The target is a phage XkdN-like protein, with this sequence: MTASVSDFLLENVESPVKHEQVKFKRFKSPFEIKSLNMKEISSLRKEATRRVLNKKTHQYENDTDQDKFSGLVMERAVVSPSLNNEELQKSYGCIADPSGLLQTMLTAGEYSELSDRVMEICGLNDDSDDAEVLKDEAKN

The starting binder is a nanobody, numbered sequentially along its chain: QVQLQESGGGLVQAGGSLRLSCVASGRIFFKLLMVWFRQAPGKERKFVAAIVSRIIEYAESVKGRFTISRDNAKNTVHLQMNSLKPEDTAVYYCHSERSARKVEYWGKGTQVTVSS

Backbone model:
Amino acid sequence: MTASVSDFLLENVESPVKHEQVKFKRFKSPFEIKSLNMKEISSLRKEATRRVLNKKTHQYENDTDQDKFSGLVMERAVVSPSLNNEELQKSYGCIADPSGLLQTMLTAGEYSELSDRVMEICGLNDDSDDAEVLKDEAKN
Amino acid sequence: QVQLQESGGGLVQAGGSLRLSCVASGRIFFKLLMVWFRQAPGKERKFVAAIVSRIIEYAESVKGRFTISRDNAKNTVHLQMNSLKPEDTAVYYCHSERSARKVEYWGKGTQVTVSS
């Protein structure tokens, strides 16, 4: 039986978005995270990247701010609690700063665990990030 | 594979200062939790300081005297140690982990000796 293109239509396939709960003892409710697709991740990486002149080579090079990139990914991936909730922001003194809110709410260990799980559910990791860059360059 | 290498240890008189560095090699990203531990002879390793993103934590015994910082461009974490005391004498280890991956990384350690 030959596969029909209709088998691949958006309406006929399960959502590719993965969800995971991350429970920390200090919080009554778990954090909820979702996976991001490659278009989202690429867009966030581009937002965290600027072109800079290498004075030695006189050529422009990409300079990705990894802290900014990671923060943007966390902001998008954390679905509960809502980091844009005004009452939550006021409680921690982090008005209009979703990345700073998350970093204020969590201990280093909690943030590290949440960040690790976001990176895993999104398919991002130390090796994957490097391999992904090399793959993109090879495709060209 | 991540490798961690400490440097900057040595002998210093009480009240002095030292700056430790931990250089990460391999495929390392700024998002890793980076931790300093220390181990005095015959004692267990004890937490000193940690940094991930902009979150910084210190052991109570070093607050106000030690400062942890990170240079993402050089994959280096620093521990500035001021007002050193003889009880700060220990081997200082750089440590990182990925809890979701259940992977730990340890440096070989650098000796810090504070004389009276």

All structures and outcomes here are computed, so each verdict on binding is a prediction and not an assay result.

Consider S99E, in the binder's CDR3, where the serine hydrogen-bonds to the target's D116 through both backbone and side chain. It is predicted to worsen binding, so the starting design remains the template, the best design so far. The glutamate keeps only the backbone bond and lies against the target's E113, and the binder shifts. Repulsion between the two negative charges is a likely cause.

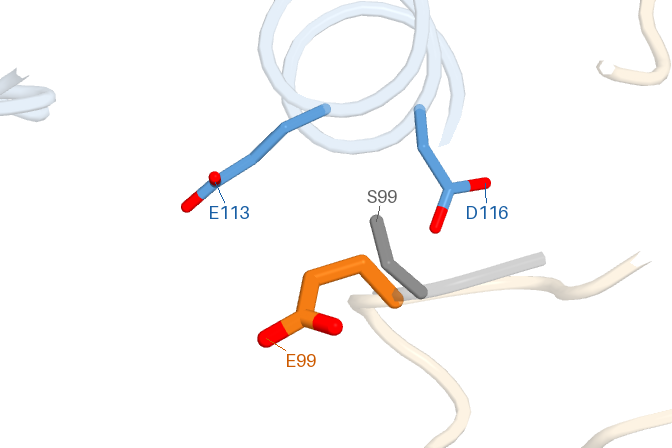
S99E beside the target's E113 and D116, with the old side chain in gray, the new one in orange and target residues in blue. These views use one predicted model apiece and draw its polar contacts as dashes; some don't hold up in repeat predictions, and the text doesn't count them.

Next door, A100F replaces a small binder side chain that rests against the target's D116. The model's output is impaired binding. The ring lies against the target's R117 and E120, and binder S99 loses its side-chain bond to D116. A bulky, greasy group may be a poor match for this charged stretch of helix.

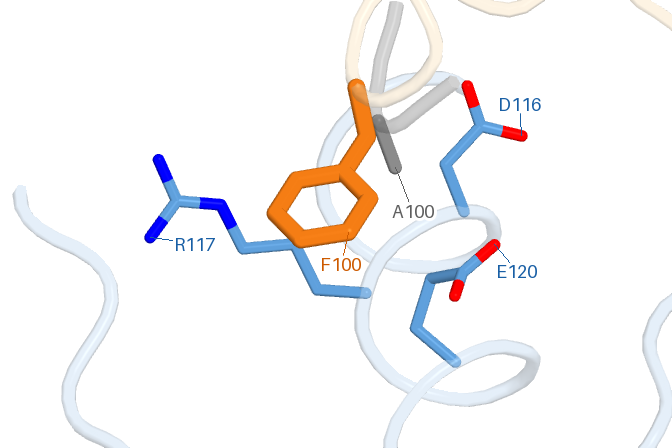
A100F with the target's D116, R117 and E120.

F30P+R54Q changes two loops. In CDR1, F30 sits against the target's Q66 and S70, and in CDR2, the backbone of R54 hydrogen-bonds to the target's Q103. With this pair, the modelled complex seems more loosely bound. The glutamine keeps the backbone bond, but the proline makes no lasting contact and the binder moves. Losing the ring is the more obvious suspect, though the substitutions are not tested separately.

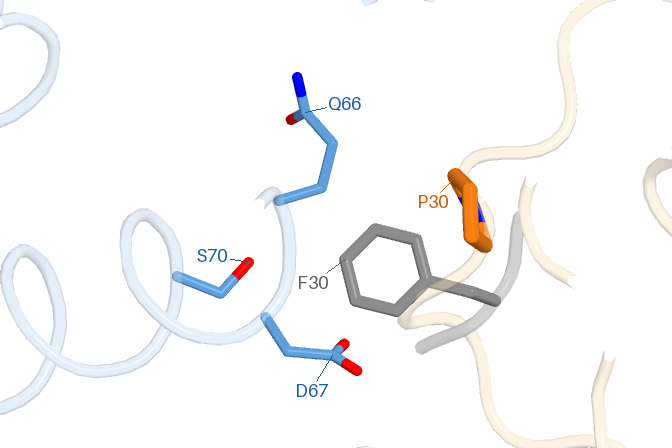
F30P with the target's Q66, D67 and S70.

F29A removes a CDR1 ring that only grazes the target's Q66, D127 and D130. If it is introduced, binding is expected to stay about the same, and the template is unchanged. The alanine just brushes the target's L124. The ring apparently contributes little in this pose.

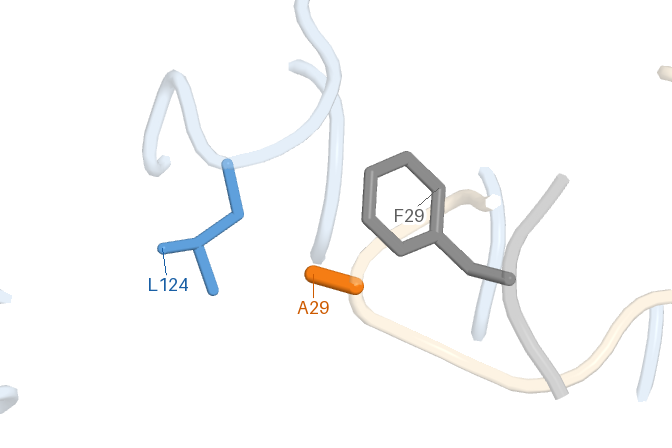
F29A near the target's L124, with the old binder superimposed on the new pose.

L33P+E57D alters a CDR1 leucine that touches the target's S112, and a CDR2 glutamate that lies against the target's T107 and A108 and hydrogen-bonds to the A108 backbone. The pair yields a far looser predicted binder. The model cannot place it reliably, so there are no new contacts to read. Proline could distort the backbone and aspartate could be too short for the hydrogen bond, and either might be responsible.

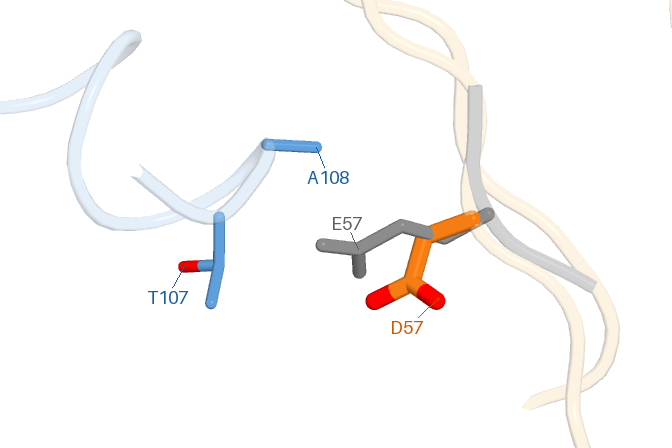
E57D with the target's T107 and A108.

Now consider R54H+I55V in CDR2. Binder R54 makes its backbone bond to the target's Q103, while I55 nestles among the target's Q103, T107, A108 and Y111. Predicted binding worsens. The histidine touches the target's D67 and Q103 without that bond, the shorter valine no longer reaches T107, and the pose changes. Either loss could outweigh the contacts gained elsewhere.

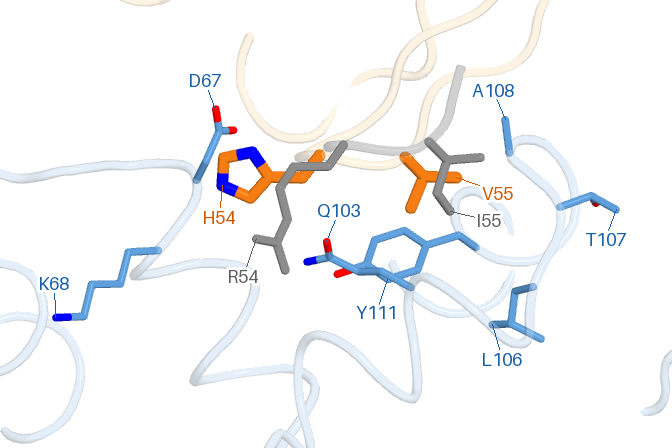
R54H+I55V with the target's D67, Q103, T107, A108 and Y111.

L33N changes only the binder leucine that meets the target's S112. The model returns severely impaired binding, with no trustworthy placement of the nanobody. Asparagine is close to leucine in size but polar, so a hydrophobic side chain seems to matter here, whether for the contact or for supporting the binder's own loops. Losing this leucine could also account for the result with L33P+E57D.

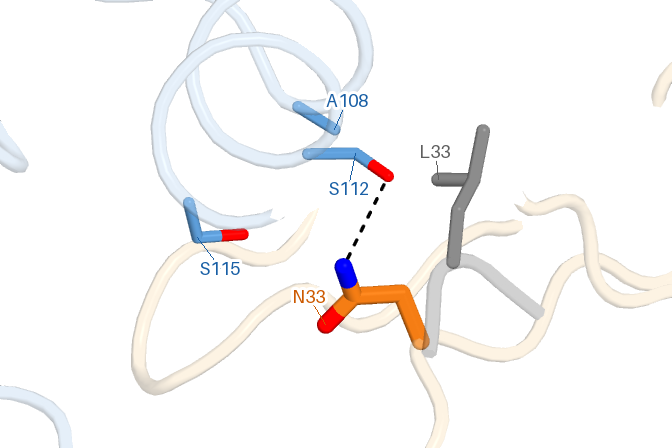
L33N with the target's A108, S112 and S115.

S99G strips the side chain from the binder serine that hydrogen-bonds to the target's D116. The predicted complex seems more loosely bound. Glycine keeps the backbone bond, but the hydroxyl is gone and the binder shifts. With both glycine and glutamate faring worse, a small polar residue appears to suit this spot. The side-chain bond to D116 is probably not the whole story, since F29A also loses it at no evident cost.

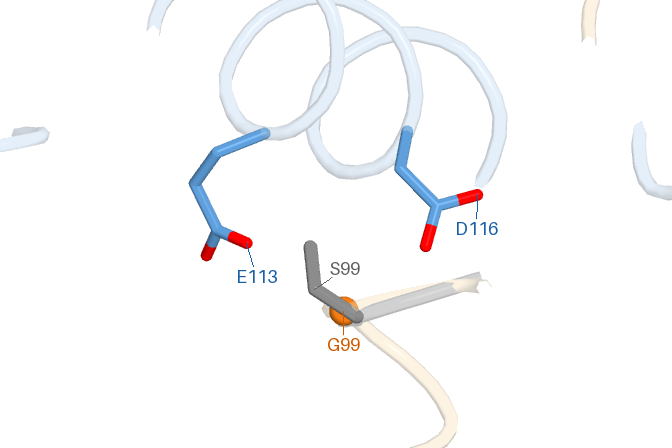
S99G with the target's E113 and D116.

K31P replaces a CDR1 lysine that leans on the target's M119. With proline there, binding is predicted to improve, and this candidate becomes the template. P31 lies against the target's Q66, D67 and S70, and its neighbors find new partners. The backbones of binder I28 and F29 hydrogen-bond to the target's Q66 and D126 respectively, and binder F30 reaches the target's S115. Proline restricts the backbone, so it may hold CDR1 in a shape that fits this surface. That seems to outweigh losing binder R101's salt bridge to the target's E120 and binder S53's contact with the target's Y111.

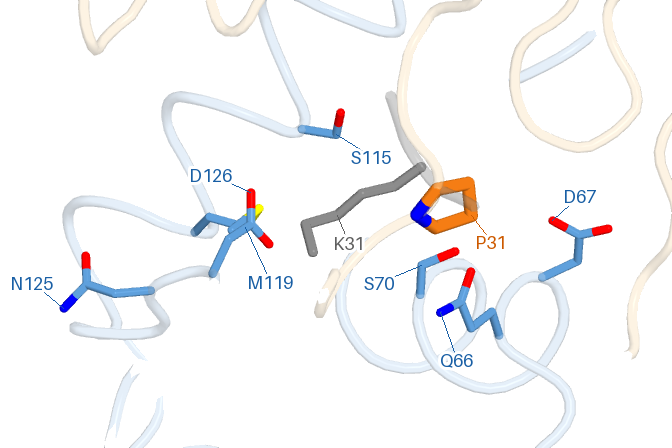
K31P with the target's Q66, D67, S70, M119 and D126.

F30S+I55N puts polar residues at two hydrophobic positions. In the new template, binder F30 is surrounded by the target's F69, S70, V73, S115, M119 and L124, while binder I55 still meets the target's Q103, T107, A108 and Y111. The pair yields a much looser predicted binder, with no dependable pose. Serine could hardly fill the ring's largely greasy pocket, but this candidate cannot divide the loss between the substitutions.

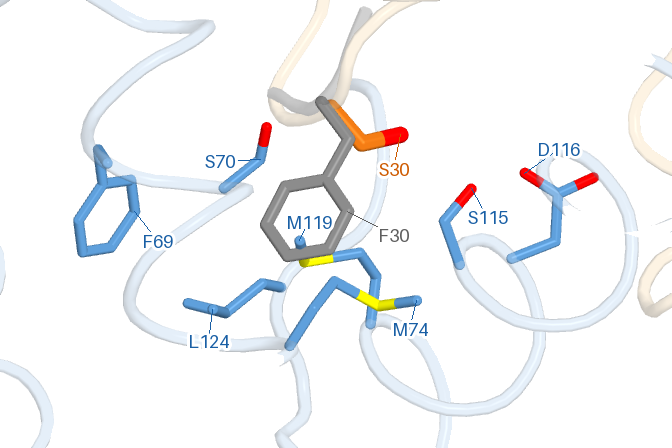
F30S with the target's F69, S70, S115, M119 and L124.

Consider V52R, at a CDR2 valine that sits against the target's A108 and Y111. Predicted binding worsens sharply, and the model settles on no convincing arrangement. A long, charged side chain probably cannot fit where a compact hydrophobic one meets the helix, even with the target's acidic E113 and D116 in the area.

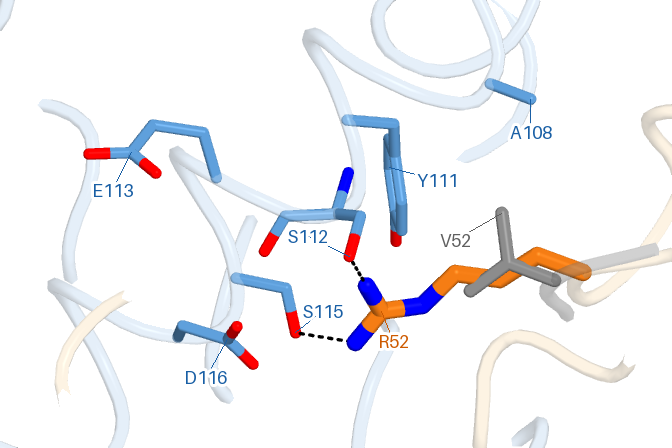
V52R with the target's A108, Y111, S112, E113 and D116.

R98P+R101Y removes two CDR3 arginines. Binder R98 forms salt bridges with the target's D116 and D126 and touches its M119, while binder R101 hydrogen-bonds to the target's N125 and the backbone of L124. The computed result is greatly impaired binding. The proline only skims D116, the tyrosine finds no stable partner, and binder F29 loses its backbone bond to D126. Taking positive charge away from such an acidic surface is a plausible cause, although proline may also bend the loop.

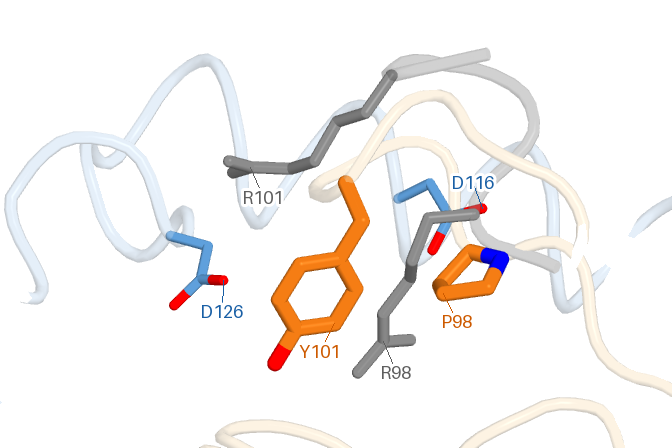
R98P+R101Y with the target's D116 and D126, the old binder superimposed on the new pose.

R54N revisits the CDR2 arginine whose backbone bonds to the target's Q103. The modelled complex seems just as tightly bound, so the template keeps its arginine. Asparagine preserves the backbone bond and adds another hydrogen bond to Q103. Arginine itself appears dispensable, which hints that the earlier R54Q and R54H candidates may have suffered from their accompanying substitutions or, for histidine, the lost backbone bond.

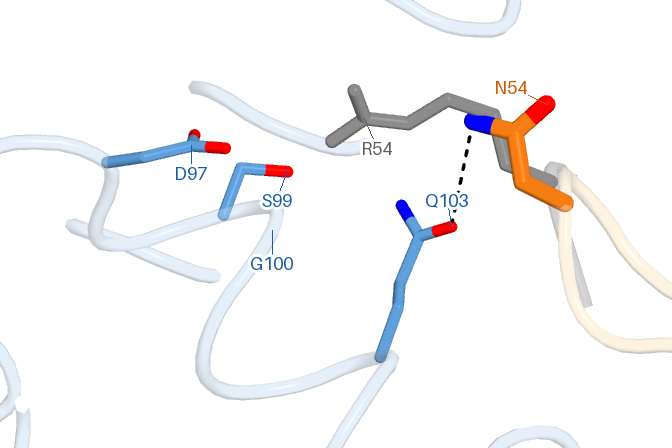
R54N with the target's D97, S99, G100 and Q103.

I28F+F29Y enlarges adjacent CDR1 residues. The backbone of binder I28 bonds to the target's Q66, while binder F29 touches the target's L124 and bonds through its backbone to D126. If both substitutions are introduced, binding is expected to improve, and this candidate takes over as the template. Both backbone bonds survive. F28 adds a contact with the target's D126, and Y29 spreads across the target's R45, F69, L124 and N125. The larger side chains probably cover more of this partly polar surface, though neither can be credited alone. Position 29 mattered little in the starting pose, so the loop's new seating after K31P may be what makes room for this gain.

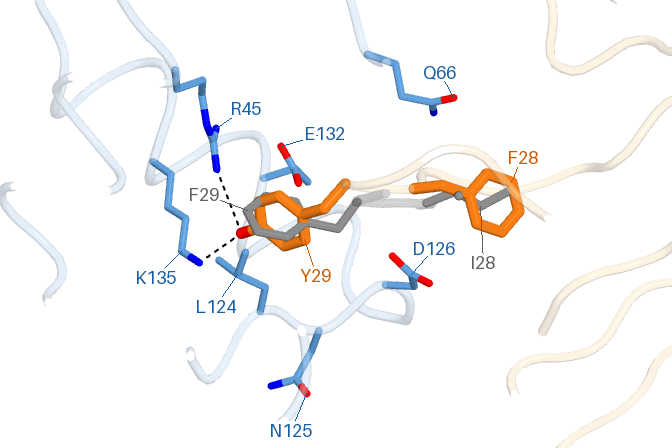
I28F+F29Y with the target's R45, Q66, L124, N125 and D126.

I55N, now on its own, replaces the binder isoleucine lodged among the target's Q103, T107, A108 and Y111. It yields a looser predicted binder. The asparagine hydrogen-bonds to the backbones of the target's Q103 and L106 but gives up T107 and Y111, and binder Y29 loses its hold on the target's R45 and D126. The new bonds apparently do not repay the lost hydrophobic fit. The drop is smaller than with F30S+I55N, suggesting that F30S did harm of its own, although the templates differ.

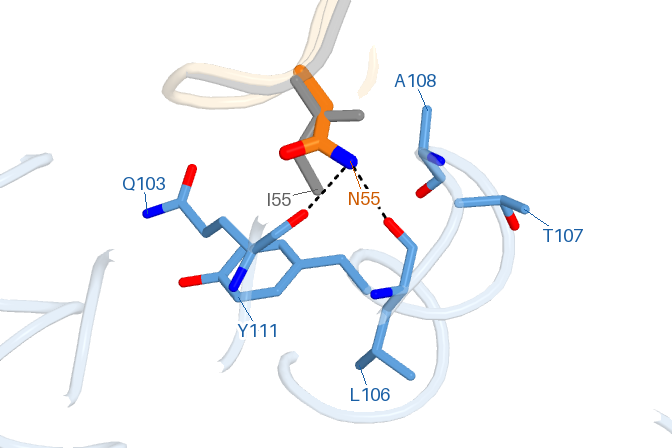
I55N with the target's Q103, L106, T107, A108 and Y111.

Consider S53Y+E57L in CDR2. Binder S53 hydrogen-bonds to the target's Q103, and binder E57 rests against the target's T107 and A108, bonding to the A108 backbone. Predicted binding becomes far worse. The tyrosine touches the target's D67, Q103 and Y111 without the hydrogen bond, and the leucine has no consistent contact. Between them, binder R54 loses its backbone bond to Q103 and the salt bridge it makes to the target's D97 in this template. Crowding by the ring, loss of the glutamate's anchor, or both may unseat the loop.

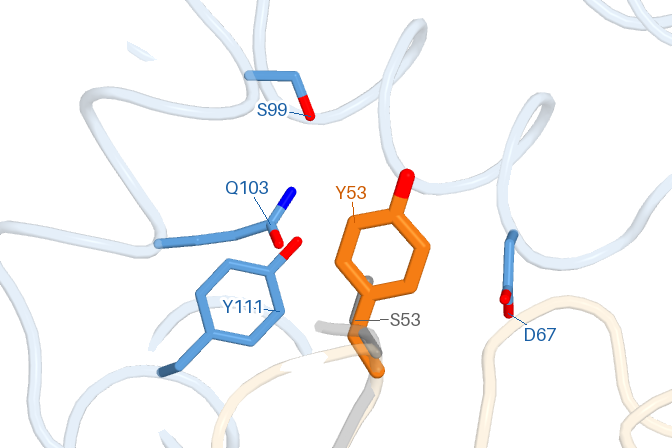
S53Y with the target's D67, S99, Q103 and Y111.

The best design overall carries I28F+F29Y+K31P, all in CDR1. It is predicted to bind far better than the starting nanobody, with a confidently modelled interface. Its sequence is: QVQLQESGGGLVQAGGSLRLSCVASGRFYFPLLMVWFRQAPGKERKFVAAIVSRIIEYAESVKGRFTISRDNAKNTVHLQMNSLKPEDTAVYYCHSERSARKVEYWGKGTQVTVSS

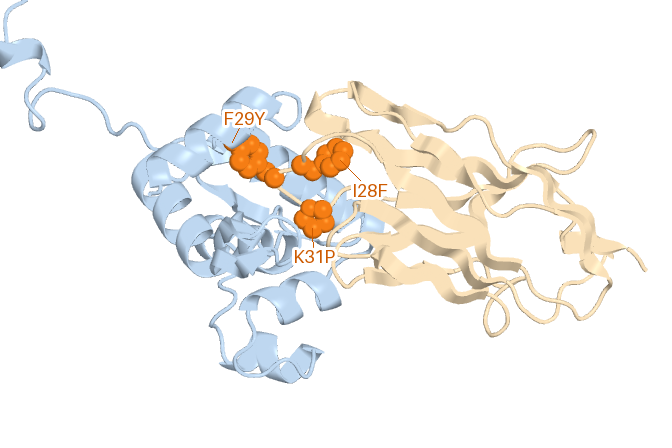
The whole final complex, with the target in pale blue, the binder in pale orange and the side chains that differ from the start as orange spheres.

Against this target, the predictions favor a CDR1 with proline at 31 and aromatic residues at 28 to 30. That loop makes backbone bonds to the target's Q66 and D126 and seats binder F30 among the target's F69, V73, V118, M119 and L124. They also favor keeping the binder's hydrophobic L33, V52 and I55 against the target surface around A108, Y111 and S112. Binder position 54 tolerates asparagine, which preserves the backbone bond to the target's Q103. The hydrogen-bonding S53 and E57 of the binder look worth keeping, though they were changed only in pairs.

In CDR3, facing the target's acidic E113, D116 and D126, the predictions favor small residues at 99 and 100, serine and alanine respectively. They also favor retaining R98 and R101, which were only replaced together. They argue against negative charge at 99, a bulky ring at 100, and polar or charged replacements at 33, 52 and 55, even when those offer new hydrogen bonds.